# Mutating an antibody Fv against toxin RelE

Target, toxin RelE from Pseudomonadota: MQTIVELPEFIKRASNLLKDGEKASIINYLAFHPQAGDLIQGTGGIRKLRWSAQGKGKSGGVRVIYYYHNGCVPLFLLTVFGKGEKANISKSERNELSKLTELLLKRYGG

Starting Fv, numbered sequentially along each chain: VH: QVQLVQSGAEVKKPGASVKVSCKASGYSFLVFGINWVRQAPGQGLEWMGEILLLSSGKYYDEKFQGRVTMTRDTSISTAYMELSRLRSDDTAVYYCARTELDYYSGLAYWGQGTTVTVSS VL: DIQMTQSPSFLSASVGDRVTITCRASQSIGTSLAWYQQKPEKAPKRLIYKASNLDSGVPSRFSGSGSGTEFTLTISSLQPEDFATYYCQQDYNSLPTFGQGTKLEIK

Every structure and effect on binding described here was computed, not measured.

## Heavy CDR-H2 and the neighbouring loops

Within the binder, heavy L54V/S55T decreased the predicted affinity. In the starting design, heavy Leu54 rested against target Leu78, Thr79 and Leu97, and heavy Ser55 against target Arg13 and Phe81. Both made backbone hydrogen bonds to target Glu9, and the serine added another hydrogen bond to it. The variant could not be placed reliably, but two beta-branched side chains may have crowded this loop. The starting design remained the running best.

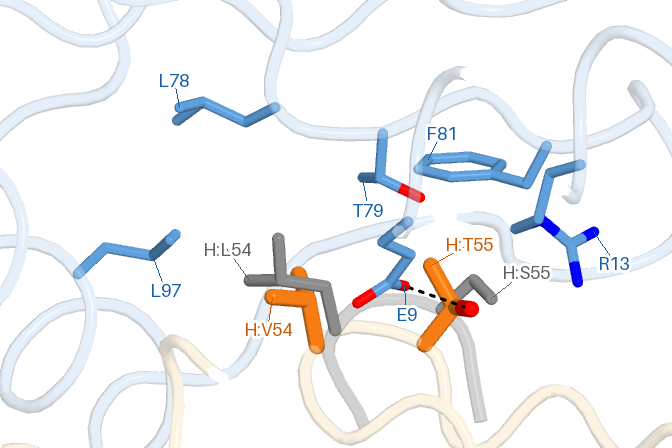
Heavy L54V/S55T, with old side chains in gray, new ones in orange, and target Glu9, Arg13, Leu78, Thr79, Phe81 and Leu97 in blue. Only one of the repeated predictions is pictured each time, with dashes for its possible hydrogen bonds; the text counts only contacts that most of the models share.

For heavy S28M/S55R, the call was that predicted binding went down. Heavy Ser28, in CDR-H1, had only grazed target Leu100 and Leu103, so it had little to lose. Arginine at heavy 55 would remove the serine hydroxyl and put positive charge beside target Arg13. That made it the likelier cause, although no dependable pose emerged.

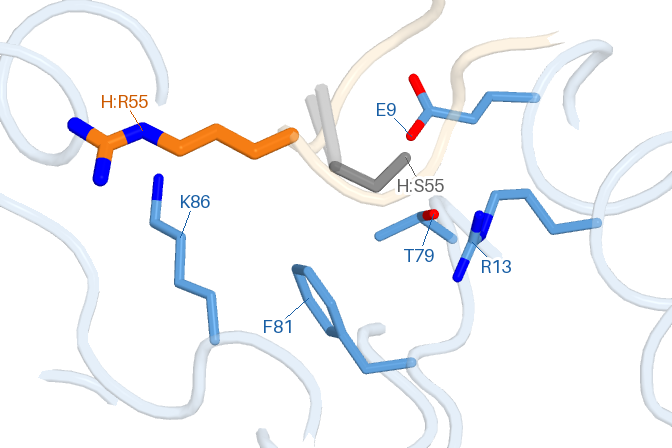
Heavy S55R laid onto the earlier design's pose, near target Glu9, Arg13 and Phe81.

When the binder carried heavy S28F/Y59Q, its expected affinity fell. Heavy Tyr59 had lain against target Lys12 and Asn16 and hydrogen-bonded to the latter. Glutamine can form hydrogen bonds but lacks the ring's flat packing surface. The new pose was uncertain, and either mutation could have been responsible.

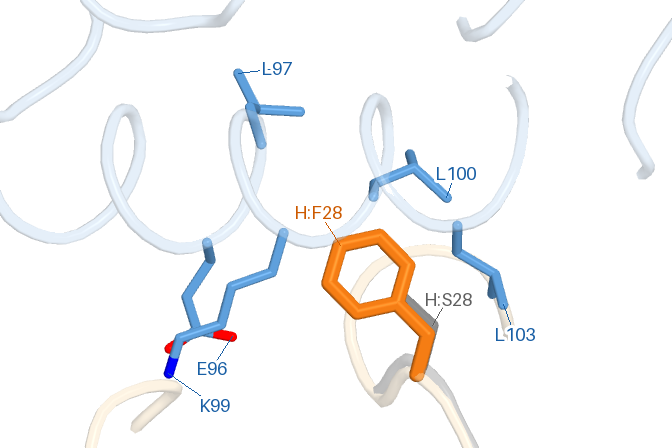
Heavy S28F laid onto the earlier design's pose, near target Lys99, Leu100 and Leu103.

Against the target, heavy L52K was predicted to perform far worse than the running best. The leucine had packed against target Glu9, Lys12 and Arg13, probably along their hydrocarbon stems. No trustworthy pose was found, but repulsion between the new lysine and the two basic residues is a reasonable inference. A charged patch can still suit a nonpolar partner.

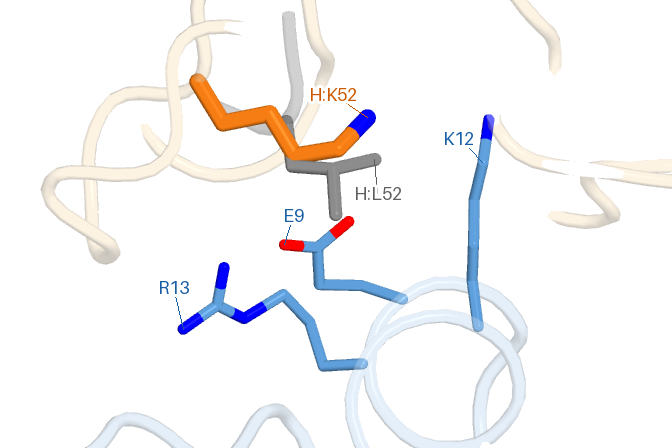
Heavy L52K with target Glu9, Lys12 and Arg13.

Upon heavy S55R/Y59L, the complex was predicted to form far less readily. Both original side chains had offered hydroxyls, near target Glu9 and Asn16 respectively. The variant's geometry was unresolved, but giving up both together plausibly loosened CDR-H2.

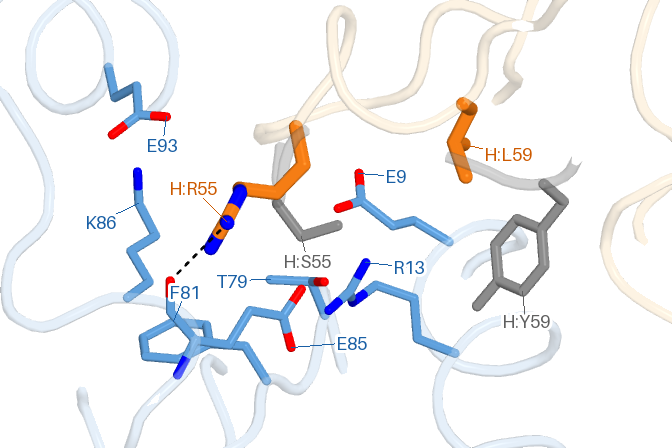
Heavy S55R/Y59L with target residues including Glu9, Arg13, Phe81 and Lys86.

The heavy L54M/Y59Q change sharply decreased the computed affinity. Methionine kept heavy 54 hydrophobic but made it more flexible, while glutamine again removed the ring beside target Lys12. Without a reliable pose, the contacts could not explain the size of the drop.

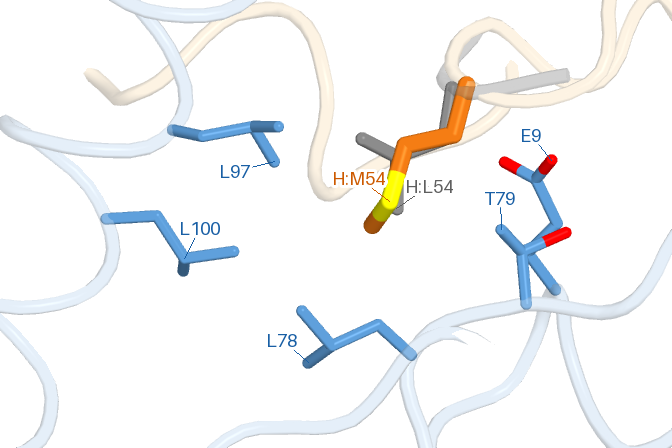
Heavy L54M with target Glu9, Leu78, Thr79, Leu97 and Leu100.

## CDR-H2 and the CDR3 loops at the target's N-terminal helix

The call for heavy L53K/Y104L was weaker predicted binding. Heavy Leu53 had made only a backbone hydrogen bond to target Glu9, and heavy Tyr104 had just brushed target Ile11. These sparse contacts did not explain the loss, and the variant's placement was uncertain.

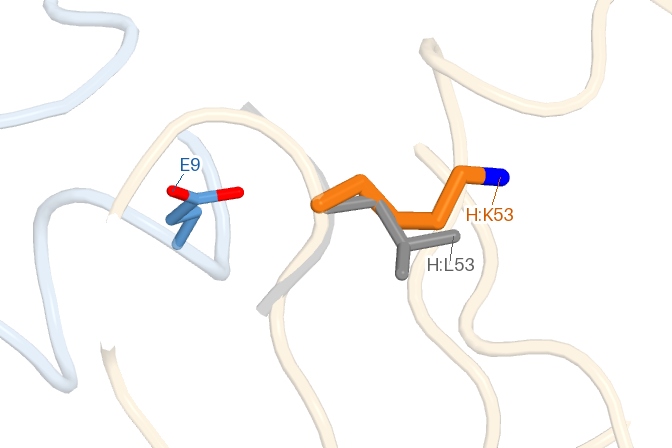
Heavy L53K with target Glu9.

With heavy Y59H/L101I in the binder, modelled affinity fell. The shorter histidine may not have reached target Asn16, and isoleucine would reshape the surface that heavy Leu101 had presented to target Pro8. No firm pose was available to test either idea.

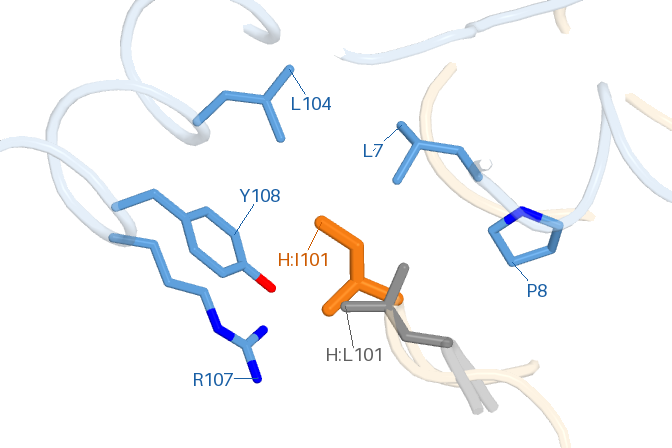
Heavy L101I with target Leu7, Pro8, Leu104, Arg107 and Tyr108.

The variant combining heavy E50D with light S94W performed worse than the running best in the prediction. Heavy Asp50 kept the salt bridge to target Lys12. Light Trp94 kept the packing and backbone hydrogen bond to that lysine and also reached target Asn16.

However, the pose shifted. Heavy Leu53 gained packing on target Glu9 and heavy Ser56 a backbone hydrogen bond to target Arg13, while heavy Ser55 lost its hydrogen bonds to target Glu9 and its contact with Phe81. Those losses may have outweighed the gains.

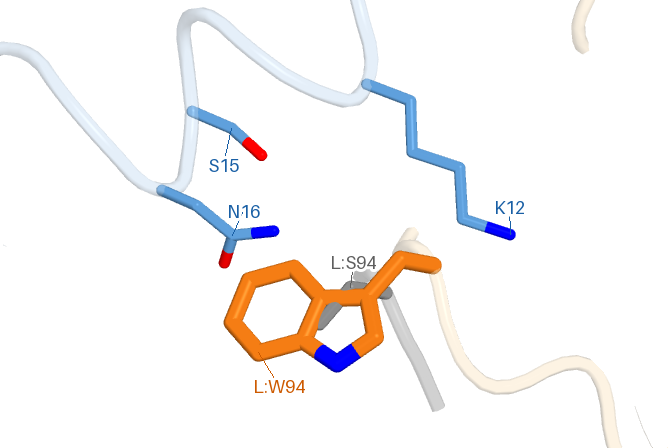
Light S94W with target Lys12, Ser15 and Asn16.

After heavy S55K/Y59L, the complex was expected to form much less readily. It could not be modelled with confidence, but the chemistry echoed heavy S55R/Y59L: a long cation beside target Arg13, and no hydroxyl for target Asn16.

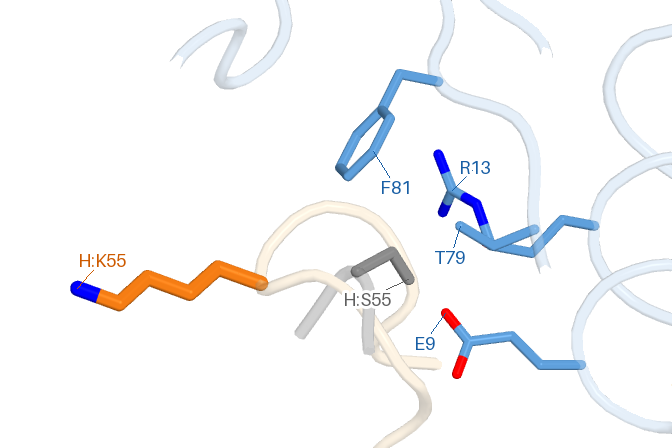
Heavy S55K laid onto the earlier design's pose, near target Glu9, Arg13, Thr79 and Phe81.

Within the binder, heavy G57E/L101F increased the predicted affinity. Heavy Gly57 had hardly met target Arg13, whereas the glutamate packed against it and formed a salt bridge. At heavy 101, the contact moved from target Pro8 to Leu7, a suitable nonpolar partner for a phenyl ring. Light Ser94 lost its backbone hydrogen bond to target Lys12. Either mutation may have supplied the gain, and both were carried into the new running best.

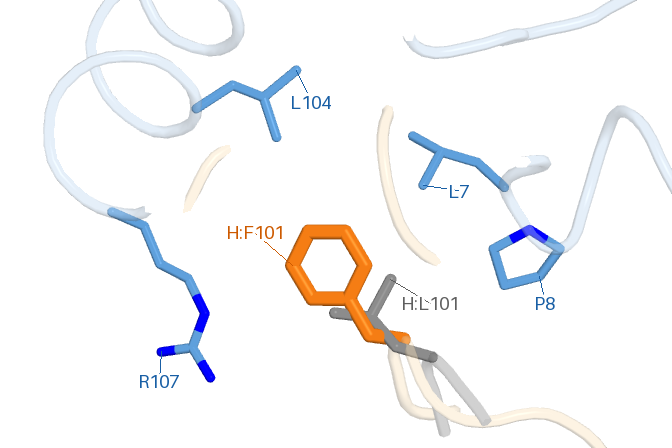
Heavy L101F with target Leu7, Pro8, Leu104 and Arg107.

## The heavy loops at the target's C-terminal helix and strands

For heavy S28P, the call was that predicted binding went up. Where serine had skimmed target Leu100 and Leu103, proline packed against both. Its compact nonpolar ring likely suited these leucines and may also have stiffened CDR-H1. Heavy Leu30 traded contact with target Leu97 for Glu93, and heavy Tyr103 picked up target Pro8. The proline joined the running best.

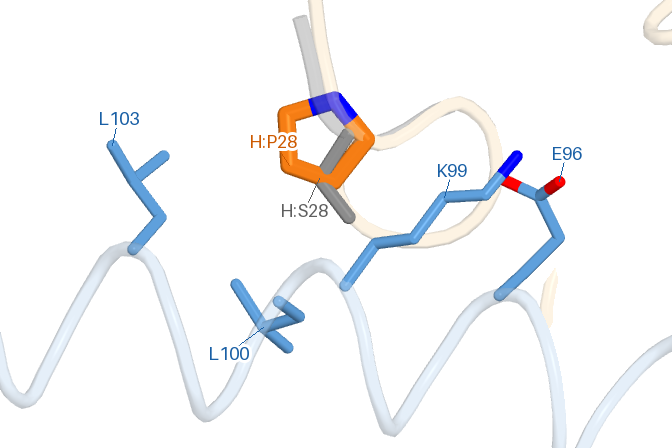
Heavy S28P with target Glu96, Lys99, Leu100 and Leu103.

Once the binder carried heavy S55N/Y59N, its expected affinity fell steeply. Heavy Asn55 retained the backbone hydrogen bond to target Glu9 and the packing on Arg13 and Phe81, but not serine's additional hydrogen bond. Heavy Asn59 made no lasting contact, giving up target Lys12 and Asn16, and heavy Phe101 lost a contact with target Phe76. Polarity alone was apparently insufficient without the reach and geometry of the original side chains.

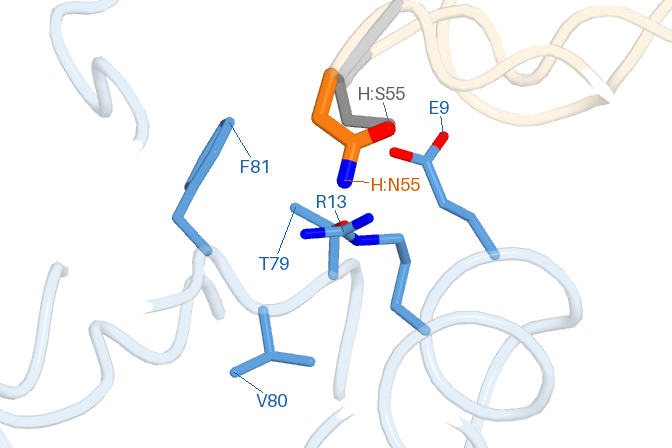
Heavy S55N with target Glu9, Arg13, Thr79, Val80 and Phe81.

Against the target, heavy L54F/Y104G was predicted to outperform the running best. Heavy Phe54 kept leucine's backbone hydrogen bond to target Glu9 and its packing on Thr79 and Leu97, then extended to target Ile65, Phe81, Lys86 and Ile89. Heavy Gly104 gave up only a marginal contact with target Ile11.

Elsewhere, heavy Pro28 gained target Lys99 and heavy Leu30 regained target Leu97. Heavy Glu57 and Phe101 each lost some packing, and heavy Arg72 came near the like-charged target Lys86. Fuller occupation of a largely hydrophobic pocket by the ring is the plausible explanation, though neither mutation was tested alone. Both were kept.

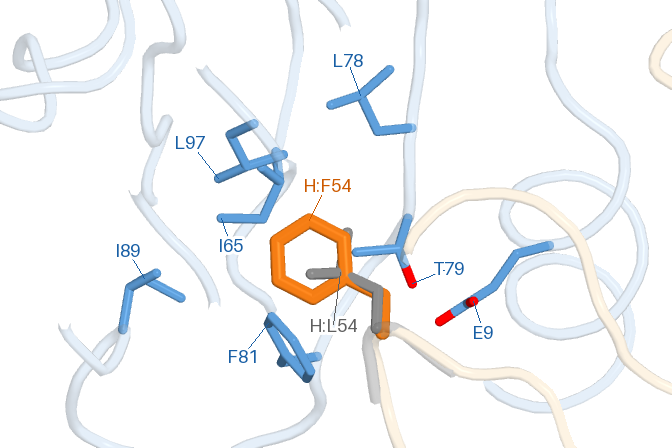
Heavy L54F with target residues including Ile65, Thr79, Phe81, Ile89 and Leu97.

Upon heavy P28W/F101L, the modelled complex formed far less readily. Heavy Trp28 touched target Glu96, Lys99 and Leu103 but no longer Leu100. Heavy Leu101 only skirted target Leu7 and Pro8, where phenylalanine had packed on target Leu7 and Leu104. Among other shifts, heavy Phe29 lost its backbone hydrogen bond to target Glu96. Too much bulk at one site and too little at the other may both have contributed.

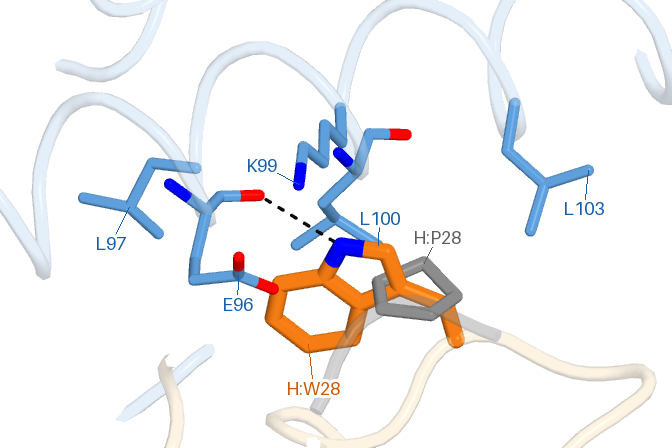
Heavy P28W with target Glu96, Leu97, Lys99, Leu100 and Leu103.

## The whole interface

The overall best design carried heavy S28P/L54F/G57E/L101F/Y104G with an unchanged light chain. It was predicted to bind far better than the start, through a confidently modelled interface.

Final Fv: VH: QVQLVQSGAEVKKPGASVKVSCKASGYPFLVFGINWVRQAPGQGLEWMGEILLFSSEKYYDEKFQGRVTMTRDTSISTAYMELSRLRSDDTAVYYCARTEFDYGSGLAYWGQGTTVTVSS VL: DIQMTQSPSFLSASVGDRVTITCRASQSIGTSLAWYQQKPEKAPKRLIYKASNLDSGVPSRFSGSGSGTEFTLTISSLQPEDFATYYCQQDYNSLPTFGQGTKLEIK

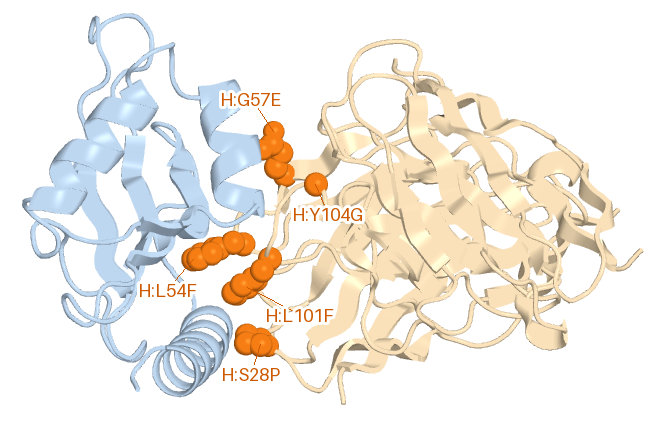
The final complex, with the target in pale blue, the binder in pale orange, and side chains that differ from the start as orange spheres.

The predictions favored an interface centred on CDR-H2. Along the target's N-terminal helix, that meant acidic heavy Glu50 and Glu57 opposite target Lys12 and Arg13, nonpolar heavy Leu52 against the same patch, small heavy Ser55 bonding to target Glu9, and heavy Tyr59 reaching target Asn16.

On the hydrophobic surfaces, they favored compact proline at heavy 28 against target Leu100 and Leu103, and designs with phenylalanine at heavy 54 and 101. Only the proline's benefit was isolated.

They argued against lysine at heavy 52 and, less directly because the mutations came in pairs, against enlarging heavy Ser55, replacing heavy Tyr59 or putting a bulky side chain at heavy 28.